Designing a minibinder against a Caudoviricetes coil containing protein

The target is a coil containing protein from unclassified Caudoviricetes, possibly a single domain of it.

Target sequence: MTKLYRSHKLALATPMNRIDYNIYRGWELPSNENGSDEGYLVEYLDSGEPNHPEHKGYISWSPKGVFDSGHSEEREDLKGRLIKESECLEDKINNLGIMLNKGKPDFIDTKHWELMVNQHVYMFSYHEILIKRIKLLS

Starting binder sequence: MRYFELYYGFSNEEVKKRLERFEEVAEEKGRGDVFEKLMNFLGEVFGDDEDSEYFEVDDSELEKVILAYIDLLEDAVENNDAKKISRILIPFR

Predicted complex (target, then binder):
């Protein structure tokens, strides 16, 4: 049974075009691949067996667009983590607001819809707190 | 204010007092429109029937929602934060 998953793995990424990665691995660039494609040497520390003597994790190459669409920079400091959390929450608040603006669909009962309204205002209030915390660290 | 009077069913004096204060703050800042959007939204979501001039306040959940929105909107209106007001009002038709 095929099911939908979202990956949450932590990865290290170093800018590197396709040809440079192949040279790094000691491989010939396949004739059907563009060596100048931008991308990253990606290292996964928590999955797979190491596959290169200079790396503790499993390495691969990913095109820039593919990697960027599925990853965001992990912040090491508290302020950075709060800023990222705030930005993600803001997107969720706005999406919920747009959904509420469309009106209650038939498959959602009234009590459930009222809880979605509750959710919106409390998520917005939580976001306000995050903003205040960020200001205190500035 | 018209919608508060039309939809009056709150027995909680705290909620009434907060609504009256927010209406006053909004009018003082020339943002009576924000108060009217809040009251229209509450009537839409928590109203009993579109033919009714009144709705019942079901429970503490409606009161909590009202107080939470007032806290957000009153602060934004007092600070003339039009962008925040617009973001808060996204759900409001």
């Amino acid at each position: 049974m095929t099911k939908l998953y979202r990956s949450h793995k932590l990865a290290l990424a170093t800018p590197m075009n396709r040809i440079d990665y192949n040279i790094y691995r000691g491989w010939e660039l396949p004739s059907n691949e563009n060596g100048s494609d931008e991308g990253y040497l990606v290292e996964y520390l928590d999955s797979g067996e190491p596959n290169h003597p200079e790396h503790k994790g499993y390495i691969s190459w990913s095109p820039k667009g593919v990697f960027d669409s599925g990853h965001s920079e992990e912040r090491e400091d508290l302020k950075g983590r709060l800023i990222k959390e705030s930005e993600c929450l803001e997107d969720k608040i706005n999406n919920l607001g747009i959904m509420l603006n469309k009106g209650k669909p038939d498959f959602i009962d009234t009590k459930h819809w009222e809880l979605m309204v509750n959710q919106h205002v409390y998520m917005f209030s939580y976001h306000e707190i995050l903003i205040k915390r960020i200001k205190l660290l500035s | 204010m018209r919608y508060f009077e039309l939809y009056y069913g709150f027995s909680n004096e705290e909620v009434k007092k907060r609504l009256e204060r927010f209406e006053e703050v909004a009018e003082e800042k020339g943002r009576g429109d924000v108060f009217e959007k809040l009251m229209n939204f509450l009537g839409e979501v928590f109203g009993d029937d579109e033919d009714s001039e009144y709705f019942e306040v079901d429970d503490s959940e409606l009161e909590k929602v009202i107080l939470a929105y007032i806290d957000l909107l009153e602060d934004a209106v007092e600070n003339n934060d039009a962008k925040k007001i617009s973001r808060i009002l996204i759900p409001f038709r």

Every structure here is modelled, and every verdict on binding is a prediction drawn from the modelled interface, not a measurement.

1. Problem: What does L72Y, in helix 4 of the binder, do to the starting design, which serves as the reference?

Solution: Computed binding goes down sharply. L72 rests against the target's F124, but with tyrosine the binder has no reliable placement. A broad, rigid ring may fit poorly where leucine sits. The reference keeps L72.

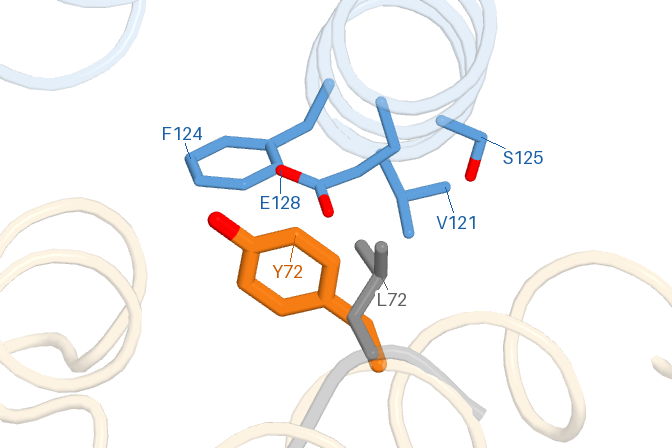
L72Y laid onto the reference pose near target V121, F124, S125 and E128, with the old side chain gray, the new one orange and target residues blue. Throughout, dashed lines are the polar contacts of just the one model drawn; some don't hold up in repeat predictions, and the text doesn't count them.

2. Problem: How does the binder fare with K64I and V65W together in helix 4?

Solution: It is a poorer predicted binder. In the reference, K64 only grazes target Y122, while V65 lies against target N118. The variant's pose is uncertain. Tryptophan may be too large for the valine's place, though the pair cannot show which mutation is responsible. Neither is kept.

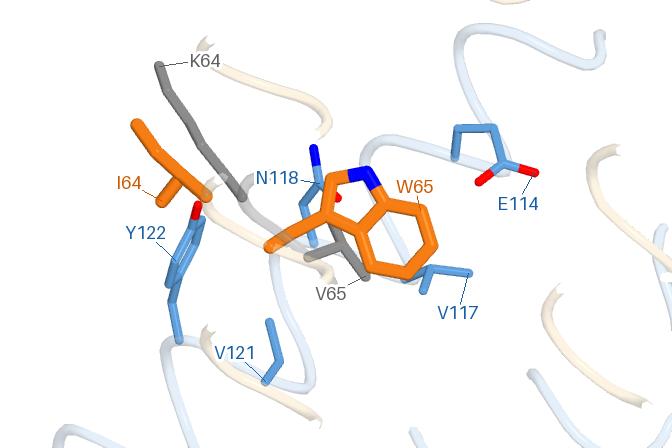
V65W and K64I with target E114, V117, N118, V121 and Y122.

3. Problem: What happens when L72R puts a positive charge in helix 4?

Solution: Computed binding stays about level. Arginine retains the contact with target F124 and adds a hydrogen bond to target H127 and a salt bridge to target E128, although in a different pose. Its flexible stem can plausibly stand in for leucine as tyrosine's ring cannot. The new polar contacts bring no net gain, and L72 stays.

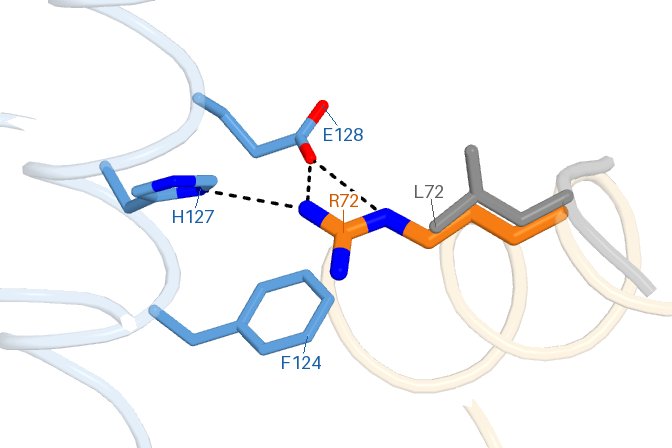
L72R with target F124, H127 and E128, the old binder laid onto the new pose.

4. Problem: What follows from R87L in the binder's helix 5?

Solution: The variant is a much poorer predicted binder, with no dependable pose. R87 lies against target E90 and F124 and forms a salt bridge with that glutamate. Leucine removes the charge and is also shorter and branched, so the cause could be shape as well as charge. It is dropped.

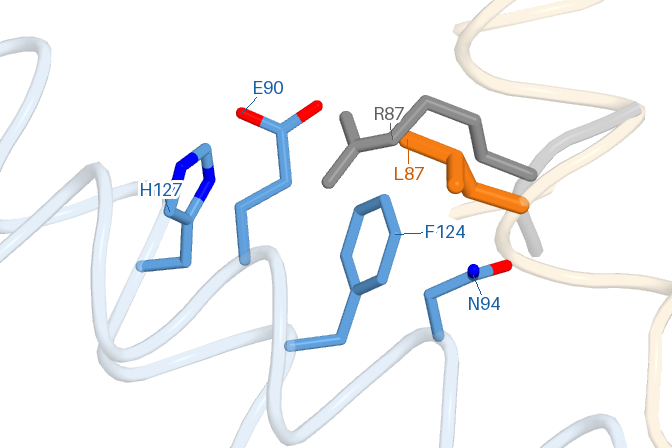
R87L with target E90, N94, F124 and H127.

5. Problem: How does P91M, in the binder's tail loop, compare with the reference?

Solution: Computed binding falls a long way. P91 nestles against target G97, L100 and H120, whereas the methionine variant cannot be placed with confidence. Proline is compact and restrains the backbone, which probably helps hold the tail against the target. P91 remains.

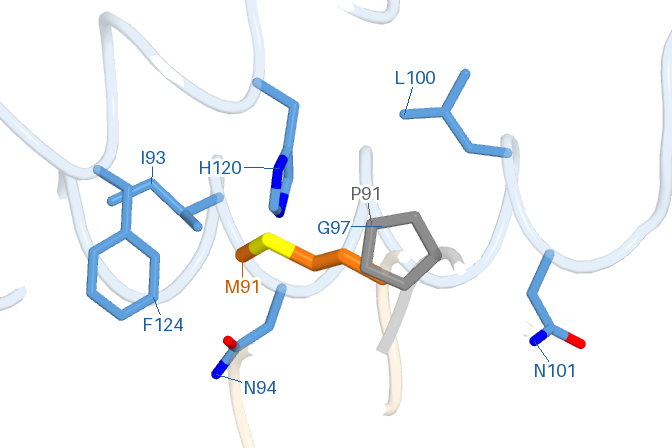
P91M laid onto the reference pose near target I93, N94, G97, L100, N101, H120 and F124.

6. Problem: What is the effect of pairing L72F in helix 4 with R87Y in helix 5?

Solution: This is a far poorer predicted binder. Both original residues touch target F124, and R87 also pairs with target E90; with the two rings, no convincing complex emerges. Crowding around F124 would fit the L72Y result, but either mutation could be at fault. Both are set aside.

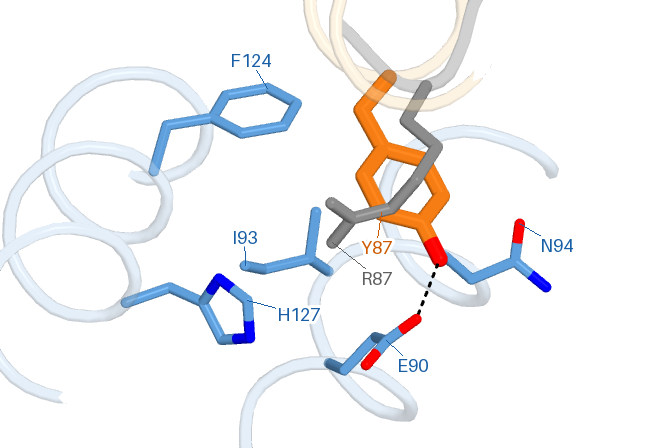
R87Y with target E90, I93, N94, F124 and H127.

7. Problem: What does V65Y do on its own in helix 4?

Solution: Computed binding goes down. V65 meets target N118, but tyrosine leaves the pose in doubt. Together with the tryptophan in trial 2, this suggests limited room for a large aromatic side chain here. The reference retains V65.

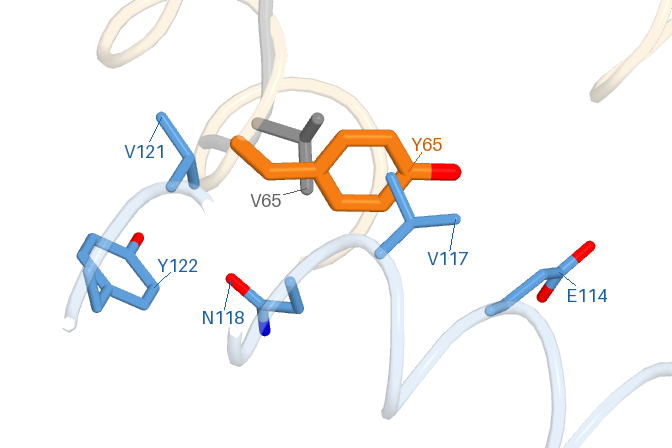
V65Y with target E114, V117, N118, V121 and Y122.

8. Problem: How does the binder respond to F92H in its tail loop?

Solution: It becomes a much poorer predicted binder and lacks a trustworthy pose. F92 only brushes target N101, so direct contacts do not explain the drop. Perhaps a hydrophobic side chain here helps position the tail, and the more polar histidine does not. F92 stays.

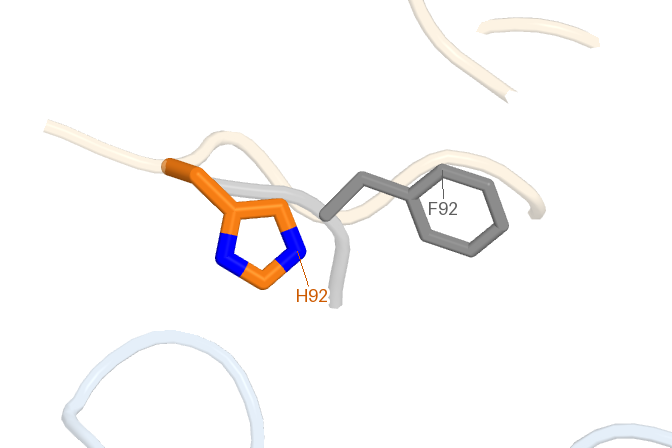
F92H laid onto the reference pose, with no target residue close enough to be drawn.

9. Problem: What comes of F46Y in helix 3 combined with I88L in helix 5?

Solution: Computed binding goes up. Y46 rests on target E114 as phenylalanine does, and L88 takes over isoleucine's contact with target F124. Elsewhere, the binder's E61 gains a hydrogen bond to target Y122. These conservative mutations may refine the fit, but neither can be credited alone. Both enter the new reference.

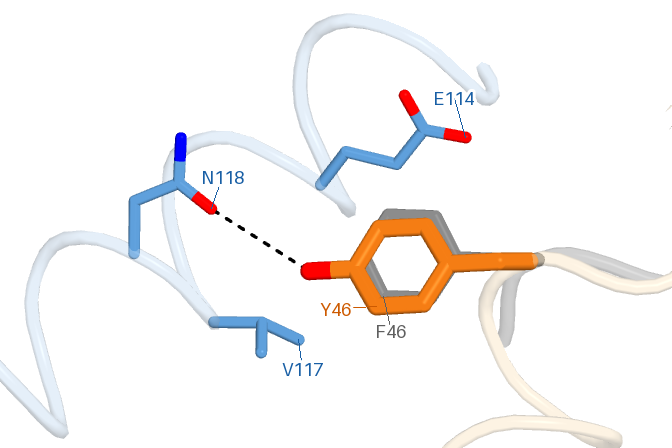
F46Y with target E114, V117 and N118.

10. Problem: How does P91I in the tail loop affect this reference?

Solution: The result is a poorer predicted binder. Isoleucine touches the same target residues as proline: G97, L100 and H120. Meanwhile, the binder's Y69 stops packing against target H120, leaning instead on target V117 and hydrogen bonding to its backbone. As with methionine, hydrophobic bulk seems unable to replace proline's compact, rigid ring. P91 is kept.

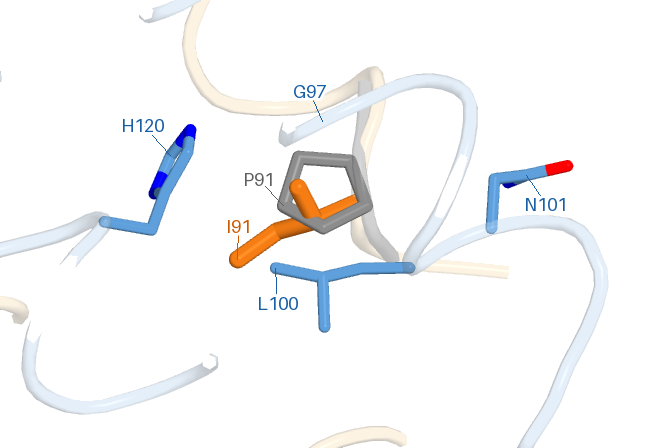
P91I with target G97, L100, N101 and H120.

11. Problem: What does R87M in helix 5 do?

Solution: It makes a better predicted binder. Methionine preserves the packing against target E90 and F124. The salt bridge from position 87 goes, but the binder's K83 now forms one with E90. Since leucine also lacks a charge yet fares badly, a long, unbranched side chain seems to be what matters, although leucine was tested before F46Y and I88L. R87M joins the reference.

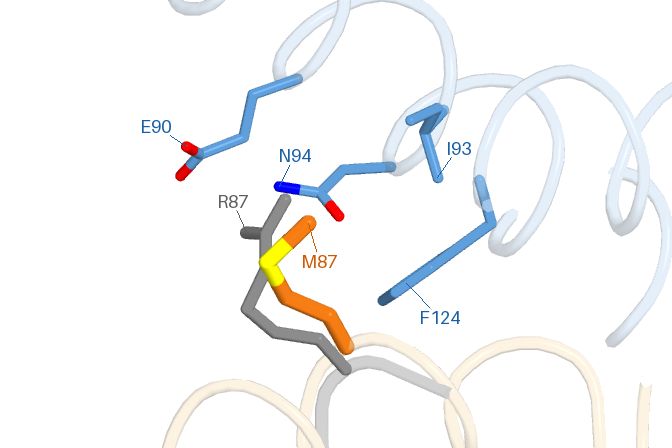
R87M with target E90, I93, N94 and F124.

12. Problem: How does I90L in the binder's helix 5 turn out?

Solution: Computed binding goes down. Leucine still lies against target N94, G97 and I98 and keeps the backbone hydrogen bond to target N101, while the binder's Y46 gains a hydrogen bond to target N118. These contacts do not account for the decline. Isoleucine's branching may simply suit the surface around the glycine better. The reference holds on to I90.

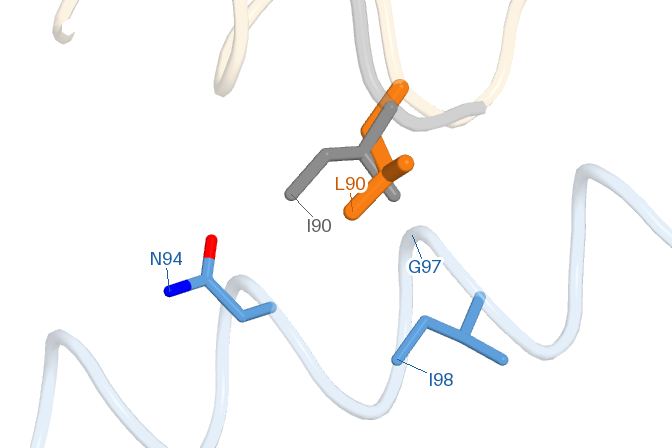
I90L with target N94, G97 and I98.

13. Problem: What results from F92M in the tail loop?

Solution: Computed binding is essentially unchanged. Like phenylalanine, methionine hardly reaches target N101. The binder's V65 gains contact with target V121, while its R93 loses both packing and a hydrogen bond with N101. Set beside histidine, this suggests that hydrophobic character matters more than a ring at position 92. The mutation is not carried forward.

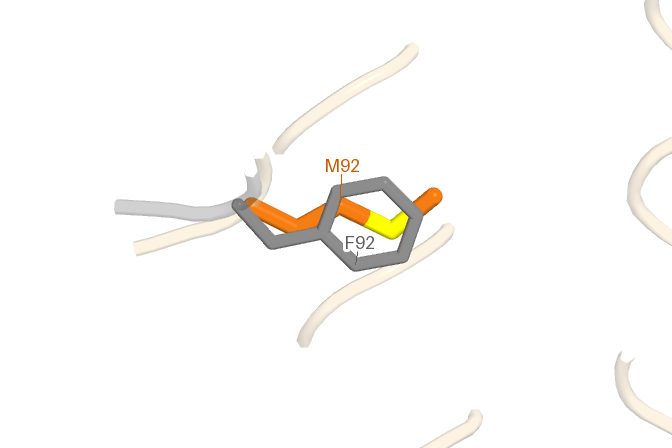
F92M, with no target residue close enough to be drawn.

14. Problem: What happens with F41H in helix 3?

Solution: Computed binding drops steeply. F41 sits against target V117, and with histidine the binder finds no well-defined position. A smaller, polar ring is probably a poor partner for valine, and it might also disturb the binder's own packing. F41 is retained.

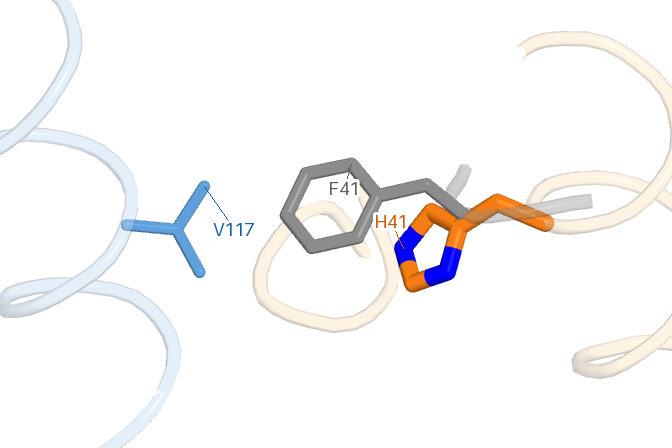
F41H laid onto the reference pose near target V117.

15. Problem: How do F92I and R93Y fare together in the tail loop?

Solution: They give a much poorer predicted binder, whose placement is unreliable. In the reference, F92 scarcely touches target N101, while R93 packs against it and hydrogen bonds to its backbone. Trial 13 loses those R93 contacts at no net cost, so their loss alone is an unlikely explanation. Either new side chain might misdirect the tail, and neither is adopted.

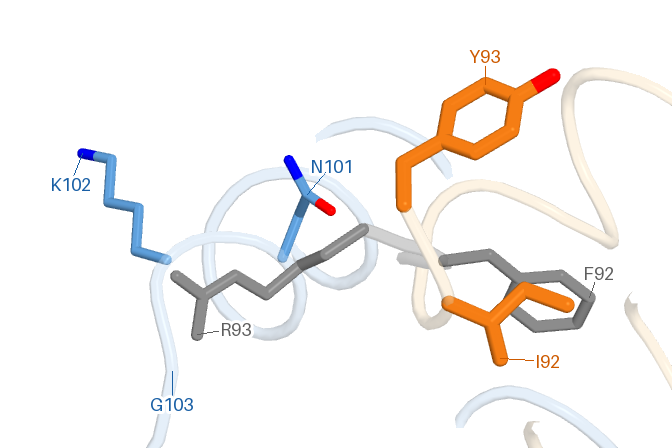
R93Y and F92I with target N101, K102 and G103.

16. Problem: What does L38F in helix 3 do to the reference?

Solution: Computed binding goes up. Neither leucine nor phenylalanine makes lasting contact with the target, so the contacts offer no explanation. The larger ring may firm up the binder's own packing near F41, V45 and Y46. This variant becomes the reference.

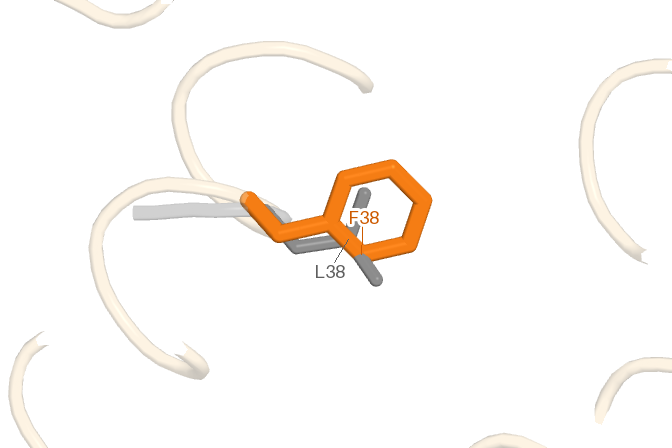
L38F, with no target residue close enough to be drawn.

The best design overall carries L38F, F46Y, R87M and I88L. It is a far better predicted binder than the starting design, and its interface is modelled with confidence.

Final binder sequence: MRYFELYYGFSNEEVKKRLERFEEVAEEKGRGDVFEKFMNFLGEVYGDDEDSEYFEVDDSELEKVILAYIDLLEDAVENNDAKKISMLLIPFR

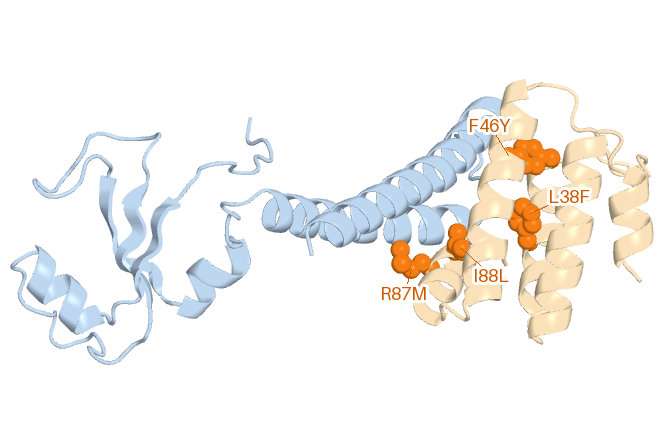
The whole final complex, with the target pale blue, the binder pale orange and the side chains that differ from the start as orange spheres.

For this target, the predictions favor close-fitting, mostly hydrophobic side chains along its helices. Target F124 is met by the binder's L72, M87, L88 and the stem of K84, with a long, unbranched side chain preferred at 87. At the edges, the binder's K83 and K84 form salt bridges with target E90 and E128.

Further along, the binder's F41 and V45 cover target V117, and its Y46 rests on target E114. A small V65 meets target N118 and Y122, while the binder's A68 and Y69 lie on target V121, with Y69 also hydrogen bonding to target H120. Around target G97, the predictions prefer isoleucine at binder position 90 and proline at 91, with the end of the chain hydrogen bonded to target N101 and K102. Away from the interface, they favor phenylalanine over leucine at 38.

In the binder, the predictions argue against large rings at 65 and 72, leucine at 87 or 90, histidine at 41 or 92, replacing P91, and combining F92I with R93Y. An extra hydrogen bond or salt bridge does not by itself make a better predicted binder.